Reading a Cysteine-Lined Groove, One Swap at a Time

A cysteine in a loop, followed directly by a leucine, marks one edge of this binding site. The target is a C_GCAxxG_C_C family protein from Desulfuromonadales, and the sequence here may be one domain of it. The binder is a 65-residue minibinder.

Target sequence: MPESATVAEKAGMLFASGHNCTQAVFVATTGEEDPRILKMAEAFGGGIGGAKCLCGAVTGGVMALSIKDRGHLAARLVEEFKQNHRATCCAALSKSFRWNSREHRENCRRITQETAALTARLLQE

Starting binder sequence: MREAEERILRILRRIEAALDRMFRMQVENSEEESGMSEEQVRRAFQRPRAFIRELIREQERLIAA

The predicted pose of the binder on its target:
């Protein structure tokens, strides 16, 4: 059994502890913490290679779905994410905030928590 | 012990397969949202793809030893 924390709470705590949004969503939804996997996941934070697109939380979710044989649900994850947030790219999602400000990180934390919960629901289907 | 290393290899291979999904999704959304062309997206994926392939090769060598 997981601890009493929800998947969303775990993802938020991981993000606050220094993980990027990709790592936080991935670890919270799958429990995979191998350093080799986490180092690879680090490349997606802030968008792939820092390109500010696609949101790292979404890529973490796609990775989680893929390793649990639910990769076919990746399109649903992105579709539902877009319905909730109206965009998928970091640049668009964070348009109102200065990059790397406290407000930017708080917005990313919230998105990370919500995306982890969404991914966890899709993993249960 | 070998079971753990084989599990890591399976995970890495599935993440590599997921890159194709991520690439298509980024192409579909990035032009509208960020102005990135398919070619710019492909270039952004070059380094992550090379990195995962190297990890897979390293893991394969570890298991084969």
């Amino acid at each position: 059994m997981p601890e009493s924390a929800t998947v969303a709470e775990k993802a938020g705590m991981l993000f606050a502890s220094g993980h990027n949004c990709t790592q936080a969503v991935f670890v919270a939804t799958t429990g995979e913490e191998d350093p080799r996997i986490l180092k690879m996941a680090e490349a997606f934070g802030g968008g792939i290679g820092g390109a500010k697109c696609l949101c790292g939380a979404v890529t973490g979710g796609v990775m989680a779905l893929s390793i649990k044989d639910r990769g076919h649900l990746a399109a649903r994850l992105v579709e539902e994410f877009k319905q909730n947030h109206r965009a998928t790219c970091c640049a668009a999602l964070s348009k109102s905030f200065r990059w790397n400000s406290r407000e930017h990180r708080e917005n990313c934390r919230r998105i990370t928590q919500e995306t982890a919960a969404l991914t966890a629901r899709l993993l249960q289907e | 012990m070998r079971e753990a290393e084989e599990r890591i290899l399976r995970i890495l291979r599935r993440i590599e397969a997921a890159l194709d999904r991520m690439f298509r999704m980024q192409v579909e959304n990035s032009e509208e949202e960020s102005g990135m062309s398919e070619e710019q997206v492909r270039r952004a994926f070059q380094r992550p793809r090379a990195f995962i392939r190297e990890l897979i090769r390293e893991q394969e060598r570890l298991i084969a030893a």

That cysteine is the target's C53, with L54 beside it. A second loop carries the target's T88 and C89, near basic K82. Between and beyond the loops lie nonpolar helix residues, including F44, V62, M63 and V78, while acidic E32, D34 and D69 and basic R36 add charge. The starting binder lays helix 1 along much of this surface, and helix 2 covers the part around the target's M40, F44 and I48.

No laboratory data enter here: the structures and the binding effects are all computed. Each candidate is compared with the parent sequence, meaning the best design so far.

1. What does the swap Q26E do in the middle of the binder's helix 1?
Prediction: affinity decreases. In the parent sequence, Q26 sits against the target's C53 and L54 and its side chain hydrogen-bonds to the L54 backbone. E26 instead forms a salt bridge with the target's K82 and hydrogen bonds with T88. The negative charge probably draws it toward K82 and away from the C53 loop, but the whole binder also settles into a different pose, which blurs the cause. The parent sequence stays.

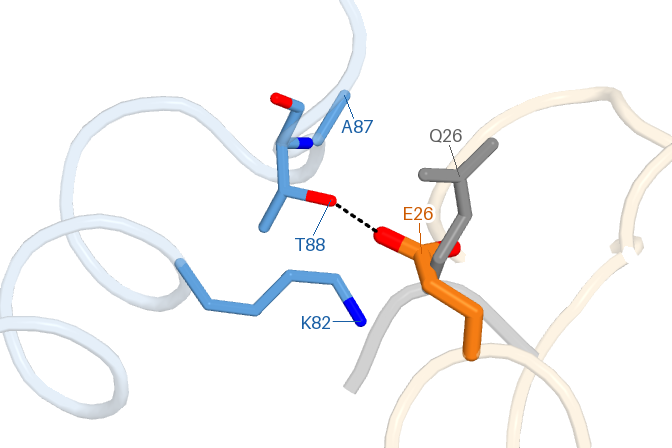
Close-up of Q26E, with the old side chain in gray, the new one in orange and the target's K82, A87 and T88 in blue. In every panel, a dashed line is a polar contact in that particular model; a bond that most other predictions lack is treated as absent in the text.

2. What if E5D and E33I in helix 1 are joined by M36I in the loop that follows?
Prediction: the trio is computed to be unfavorable. E5 loses its salt bridge with the target's R36, and residue 36 of the binder no longer holds C53. E33 had paired with the target's K82 and hydrogen-bonded to T88 and C89; I33 only touches C89 and A92. Isoleucine cannot replace those polar contacts, which may contribute, though the three swaps cannot be separated. The parent sequence is unchanged.

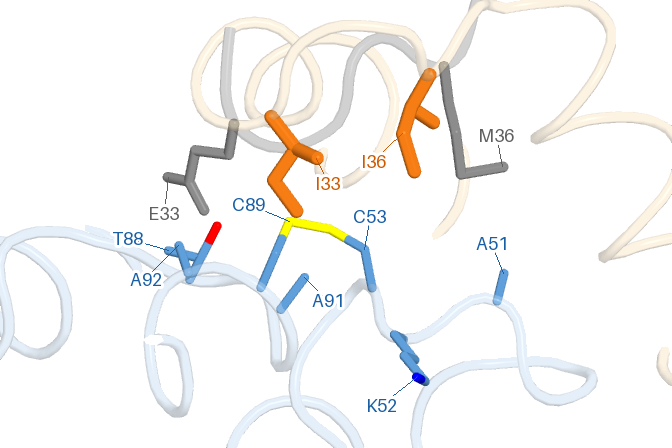
Close-up of E33I and M36I near the target's C53, T88, C89 and A92.

3. How does helix 1 respond to L12Y together with M25I?
Prediction: affinity increases. L12 hardly reaches the target's I37, whereas Y12 rests on it and hydrogen-bonds to D34 and R36. I25 contacts the target's L54 and V78, where M25 had touched A74 and V78. The binder's E5 gives up its salt bridge with R36 in the process. Tyrosine combines a nonpolar ring with a polar hydroxyl, which plausibly suits this mixed patch, but the share owed to each swap is unresolved. This candidate becomes the parent sequence.

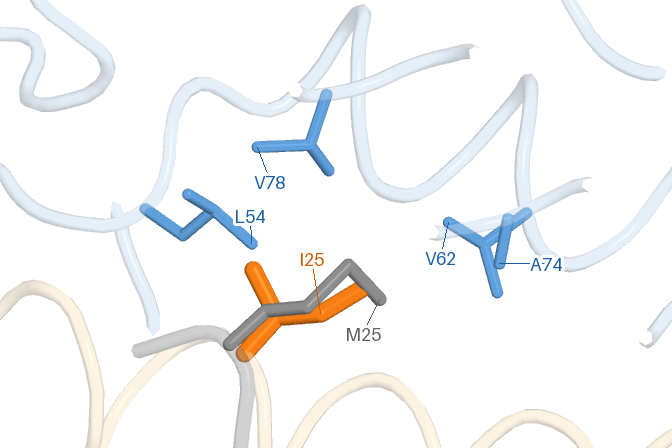
Close-up of M25I beside the target's L54, V62, A74 and V78.

4. Can the neighboring swaps N29E and S30M, late in helix 1, help?
Prediction: the pair is predicted to be deleterious. N29 had a hydrogen bond to the target's K82; E29 makes only marginal contact with it, despite the opposite charge. M30 gains contact with the target's L54 and T88, but the binder's Q26 loses its touch on L54 and its hydrogen bond to the C53 backbone. The bulk of methionine may disturb this crowded spot. Neither swap is carried forward.

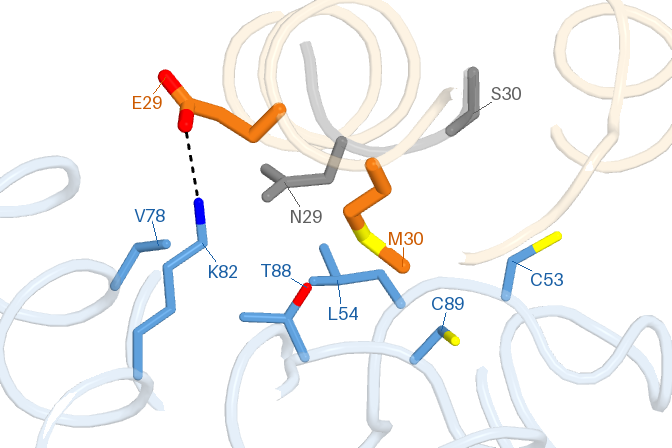
Close-up of N29E and S30M, with the target's L54, K82 and T88 among the residues drawn.

5. What follows from R21Y and Q26L, two swaps on helix 1?
Prediction: together they are computed to be unfavorable. R21 had hydrogen-bonded to the target's G71 backbone; Y21 shifts to A74 and A75, with a hydrogen bond to the A75 backbone. L26 still covers the target's C53 and L54 but drops the hydrogen bonds to their backbones. Farther away, the binder's Y12 loses its bonds to D34 and R36. This net loss of polar contacts may explain part of the result. The parent sequence stays in place.

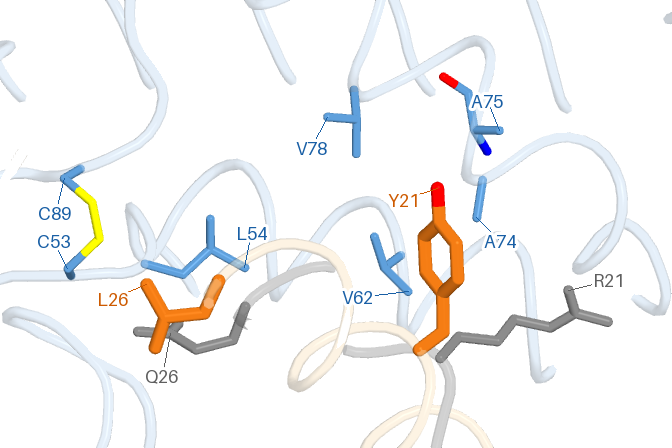
Close-up of R21Y and Q26L around the target's C53, L54, A74 and A75.

6. Is there room for P48Y at the binder's helix 2?
Prediction: the swap is predicted to be harmful. That is not obvious locally: P48 touches the target's F44 and I48, and Y48 keeps both while adding A43 and a hydrogen bond to its backbone. Elsewhere, however, the binder's Y12 loses its hydrogen bonds to D34 and R36. The new contacts at position 48 do not explain the drop; perhaps the larger ring disturbs the fit at a distance. P48 remains in the parent sequence.

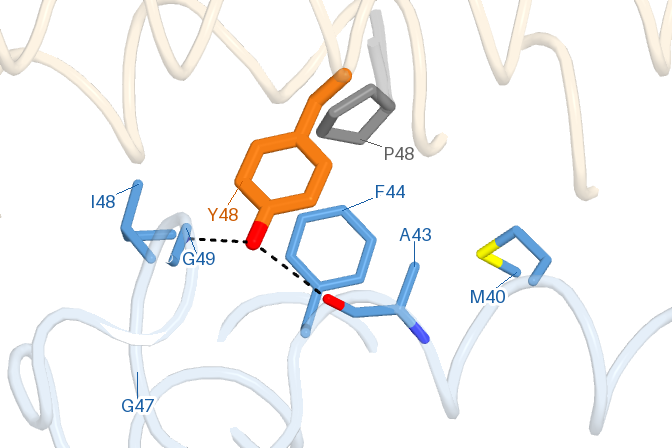
Close-up of P48Y near the target's A43, F44 and I48.

7. What is the combined effect of R14K in helix 1 and F51E in helix 2?
Prediction: neutral, with affinity about the same. K14 forms a salt bridge with the target's D69, still touches I67 and keeps its backbone hydrogen bond to S66, though R14's side-chain bond to the I67 backbone goes. E51 loses F51's contact with the target's K39 and M40. Retaining a positive charge beside D69 may help hold the balance, but one swap could be masking the other. The parent sequence does not change.

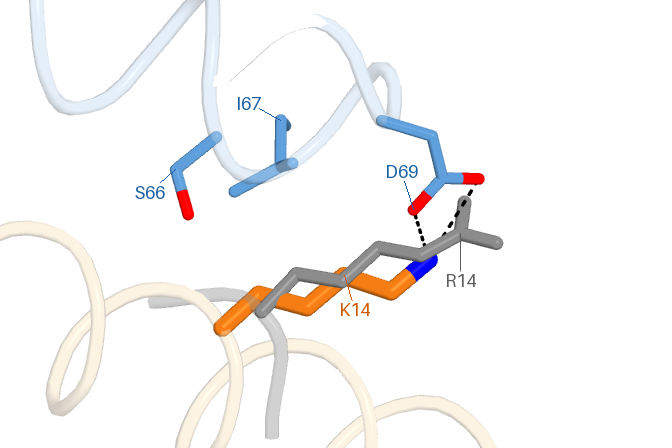
Close-up of R14K beside the target's S66, I67 and D69.

8. What happens when I11W, I25M and E33L in helix 1 are combined with I52E in helix 2?
Prediction: affinity decreases sharply. W11 adds contact with the target's E32, I37 and I67, and E52 rests on M40. On the other side of the ledger, M25 leaves L54, and L33 lacks the side-chain hydrogen bonds that E33 made to T88 and C89. The binder's Y12 also loses D34 and R36. Leucine's inability to make polar side-chain contacts may matter, but four swaps at once leave the blame unassigned. None is kept.

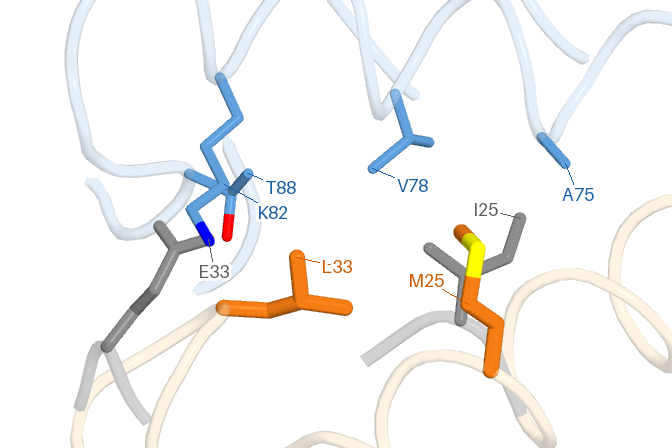
Close-up of I25M and E33L near the target's A75, V78, K82 and T88.

9. And if R14K is made alone?
Prediction: the swap is harmless, with no clear change in affinity. K14 again pairs with the target's D69, touches I67 and keeps the backbone bond to S66. Nearby, the binder's Y12 loses its bond to R36 while E58 gains a salt bridge with that same residue. Because lysine and arginine share a positive charge, either plausibly satisfies D69. The parent sequence still carries R14.

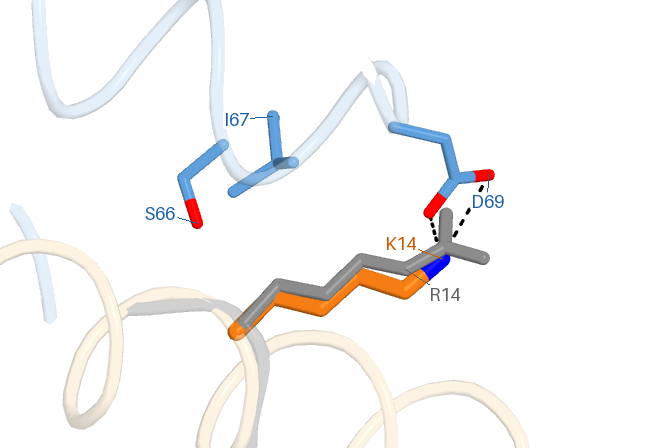
Close-up of R14K made alone, with the target's S66, I67 and D69.

10. What do R21I in helix 1 and A44L and R61A in helix 2 do together?
Prediction: the combination is predicted to be beneficial. I21 gives up R21's hydrogen bond to the target's G71 backbone but still touches G71 and adds V62. L44 meets the target's A51, where A44 had touched I48. Position 61 has no steady target contact before or after. A nonpolar side chain plausibly suits V62 better than a charged one, although the three swaps are not isolated. All three enter the parent sequence.

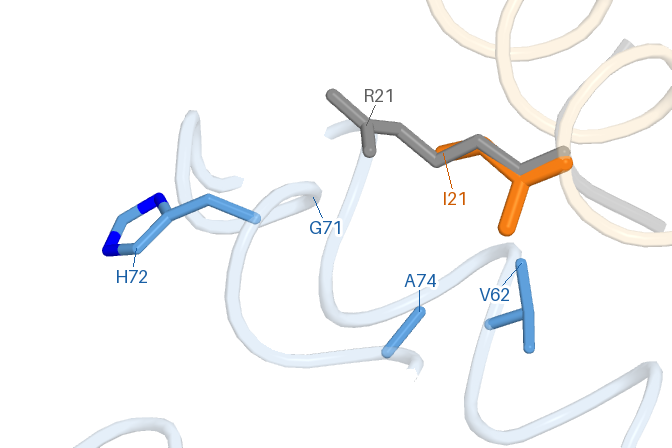
Close-up of R21I near the target's V62, G71 and A74.

11. Can helix 1 take A18R while helix 2 takes L44F?
Prediction: strongly unfavorable by computation. A18 nestles against the target's V62 and M63; R18 reaches S66 and G71 instead. The binder's I21 loses V62 as well. At position 44, phenylalanine touches the target's A51 just as leucine did. A long, charged side chain is a poor match for the nonpolar patch that alanine covers, which is a likely factor, though the pair was not split. The parent sequence keeps A18 and L44.

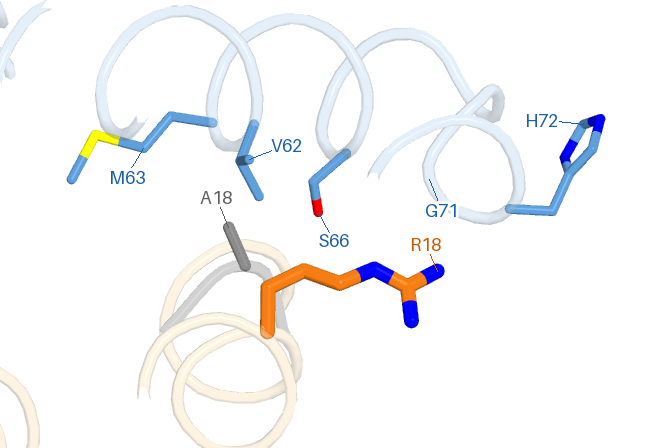
Close-up of A18R around the target's V62, M63, S66 and G71.

12. What does M22I change at the center of helix 1?
Prediction: affinity increases. The contact list actually shrinks: M22 touches the target's F44, L54, T59, V62 and M63, while I22 keeps only T59 and V62. Elsewhere, the binder's N29 gains T88 and P48 gains I48, but Q26 loses C53. Contact numbers therefore do not explain the gain; a more compact nonpolar side chain may simply fit better. With only one swap made, the effect belongs to it. I22 joins the parent sequence.

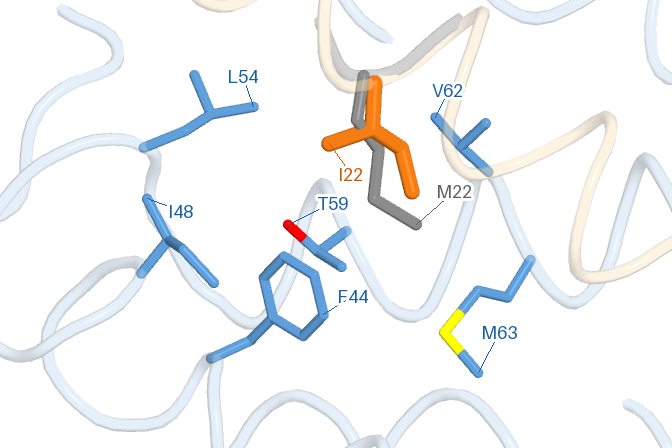
Close-up of M22I beside the target's F44, L54, T59, V62 and M63.

13. Do N29E and S30M behave differently in this newer background?
Prediction: the pair is again computed to be unfavorable. This time E29 does form a salt bridge with the target's K82 and a hydrogen bond to the T88 backbone, and M30 covers C53 and L54. Yet the binder's Q26 loses its bond to the C53 backbone, and E33 loses A87 and its bond to the T88 backbone. Two negative side chains, E29 and E33, beside the same loop may work against each other. N29 and S30 stay.

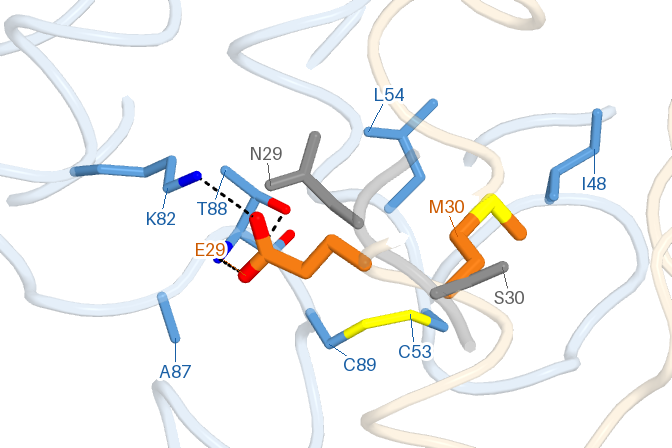
Close-up of N29E and S30M near the target's C53, L54, K82 and T88.

14. What comes of R14K, A17D and Q26A in helix 1 with F45M in helix 2?
Prediction: affinity increases. K14 pairs with the target's D69, D17 stays at the margin near S66 as A17 did, and M45 keeps F45's contacts with F44 and I48. A26 still touches L54 but loses Q26's hydrogen bond to the C53 backbone. Meanwhile, the binder's M36 gains C53 and S34 gains C89. The smaller alanine may let the loops sit closer, but the gain belongs to the set. All four swaps are carried forward.

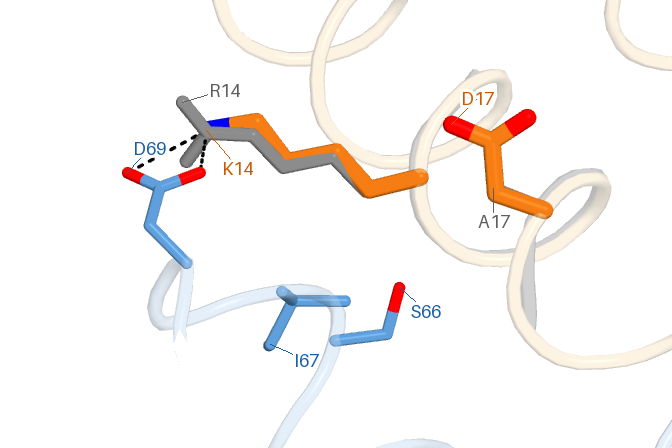
Close-up of R14K and A17D beside the target's S66, I67 and D69.

15. How are A26V in helix 1, M36L in the loop and M45F in helix 2 tolerated?
Prediction: badly, with a large drop in affinity. V26 still touches the target's L54, and F45 still touches F44 and I48. L36 keeps A51 but loses C53. Around them, the binder's S34 loses C89, L44 loses A51 and I52 loses M40. Added bulk at position 26 may loosen the fit near the loops, yet the three swaps are inseparable here. The parent sequence is retained.

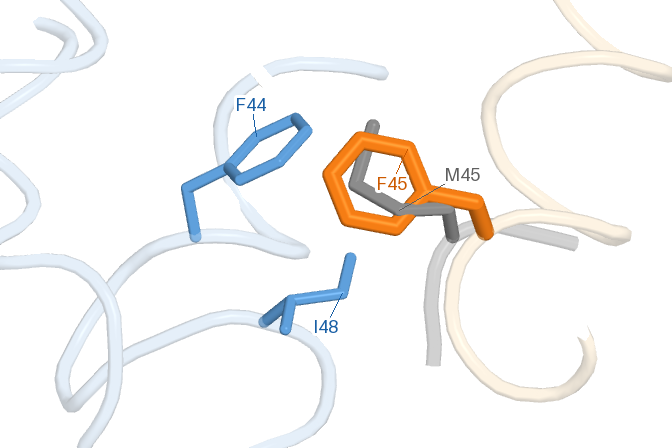
Close-up of M45F near the target's F44 and I48.

16. What if the central position of helix 1 takes a charge, as in I22K?
Prediction: the swap is strongly deleterious. K22 stays on the target's T59 and hydrogen-bonds to the backbones of F44 and G46, but it loses V62. The binder's A26 also comes away from L54, and S34 from C89. Placing a positive charge in a largely nonpolar patch is probably costly, even with new hydrogen bonds. As a lone swap, it owns the effect. I22 stays.

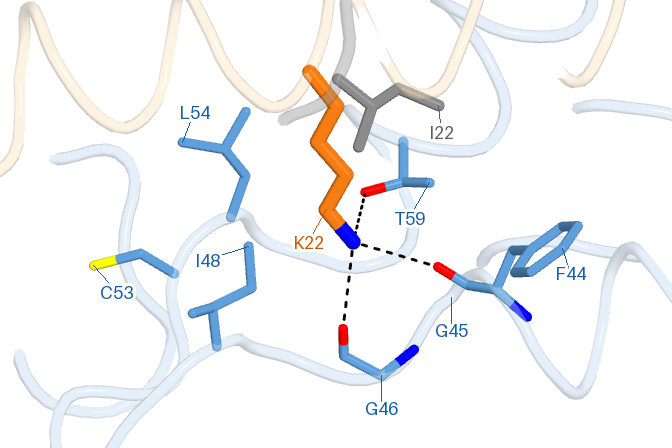
Close-up of I22K, with the target's F44, G46, L54 and T59 among the residues drawn.

17. Do I25F in helix 1 and F51E in helix 2 make a useful pair?
Prediction: no, affinity decreases. F25 touches the target's A74, A75 and V78 but gives up L54. E51 keeps M40 and loses K39. The binder's I15 and I52 both lose M40, and I21 loses G71. The larger aromatic ring may fit less neatly than isoleucine, though the pairing leaves that unproven. The parent sequence stands.

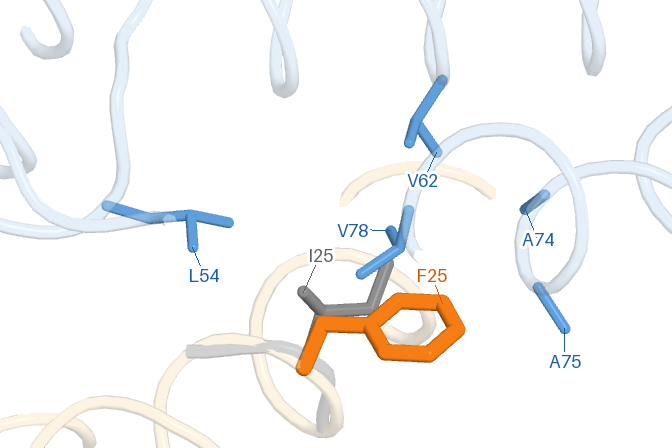
Close-up of I25F near the target's L54, A74, A75 and V78.

The overall best is the candidate from question 14, whose predicted affinity is far higher than that of the starting design.

Final binder sequence: MREAEERILRIYRKIEDALDIIFRIAVENSEEESGMSEEQVRRLMQRPRAFIRELIREQEALIAA

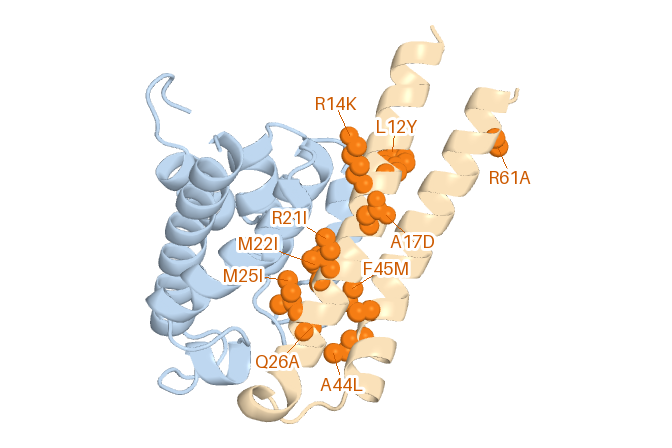
The whole final complex, with the target in pale blue, the binder in pale orange and the side chains that differ from the start as orange spheres.

What does this target want from a binder? The predictions favor a nonpolar stripe along helix 1. Position 22 gives the clearest lesson: isoleucine beats methionine, and lysine is strongly disfavored against the target's T59 and V62. Isoleucine at 21 and 25 also appears in improved candidates, while tyrosine at 21 and methionine or phenylalanine at 25 appear in weaker ones, always with other swaps. Position 18 seems to want a small side chain beside V62 and M63.

Around that stripe, polar groups need particular partners. Y12 can serve the target's D34 and I37. Position 14 wants a positive charge near D69, and lysine and arginine look equivalent there. E33 is worth keeping for T88 and C89, since both nonpolar replacements came in losing sets. N29 and S30 also look best left alone, as changing them together is unfavorable in two backgrounds.

Near the C53 and L54 loop, glutamate at 26 is disfavored, and alanine is the choice in the best design, though never tested alone. M36 is the safer loop residue on present evidence. On helix 2, P48 is preferred over tyrosine, and L44 and M45 belong to the best design without having been isolated. Position 51 remains open, because glutamate there is neutral in one pair and unfavorable in another.

The broader caution is to avoid charge in the nonpolar center and extra bulk where the fit is close, and not to judge a swap by its number of contacts. Whether any of these designs binds in reality is still unknown.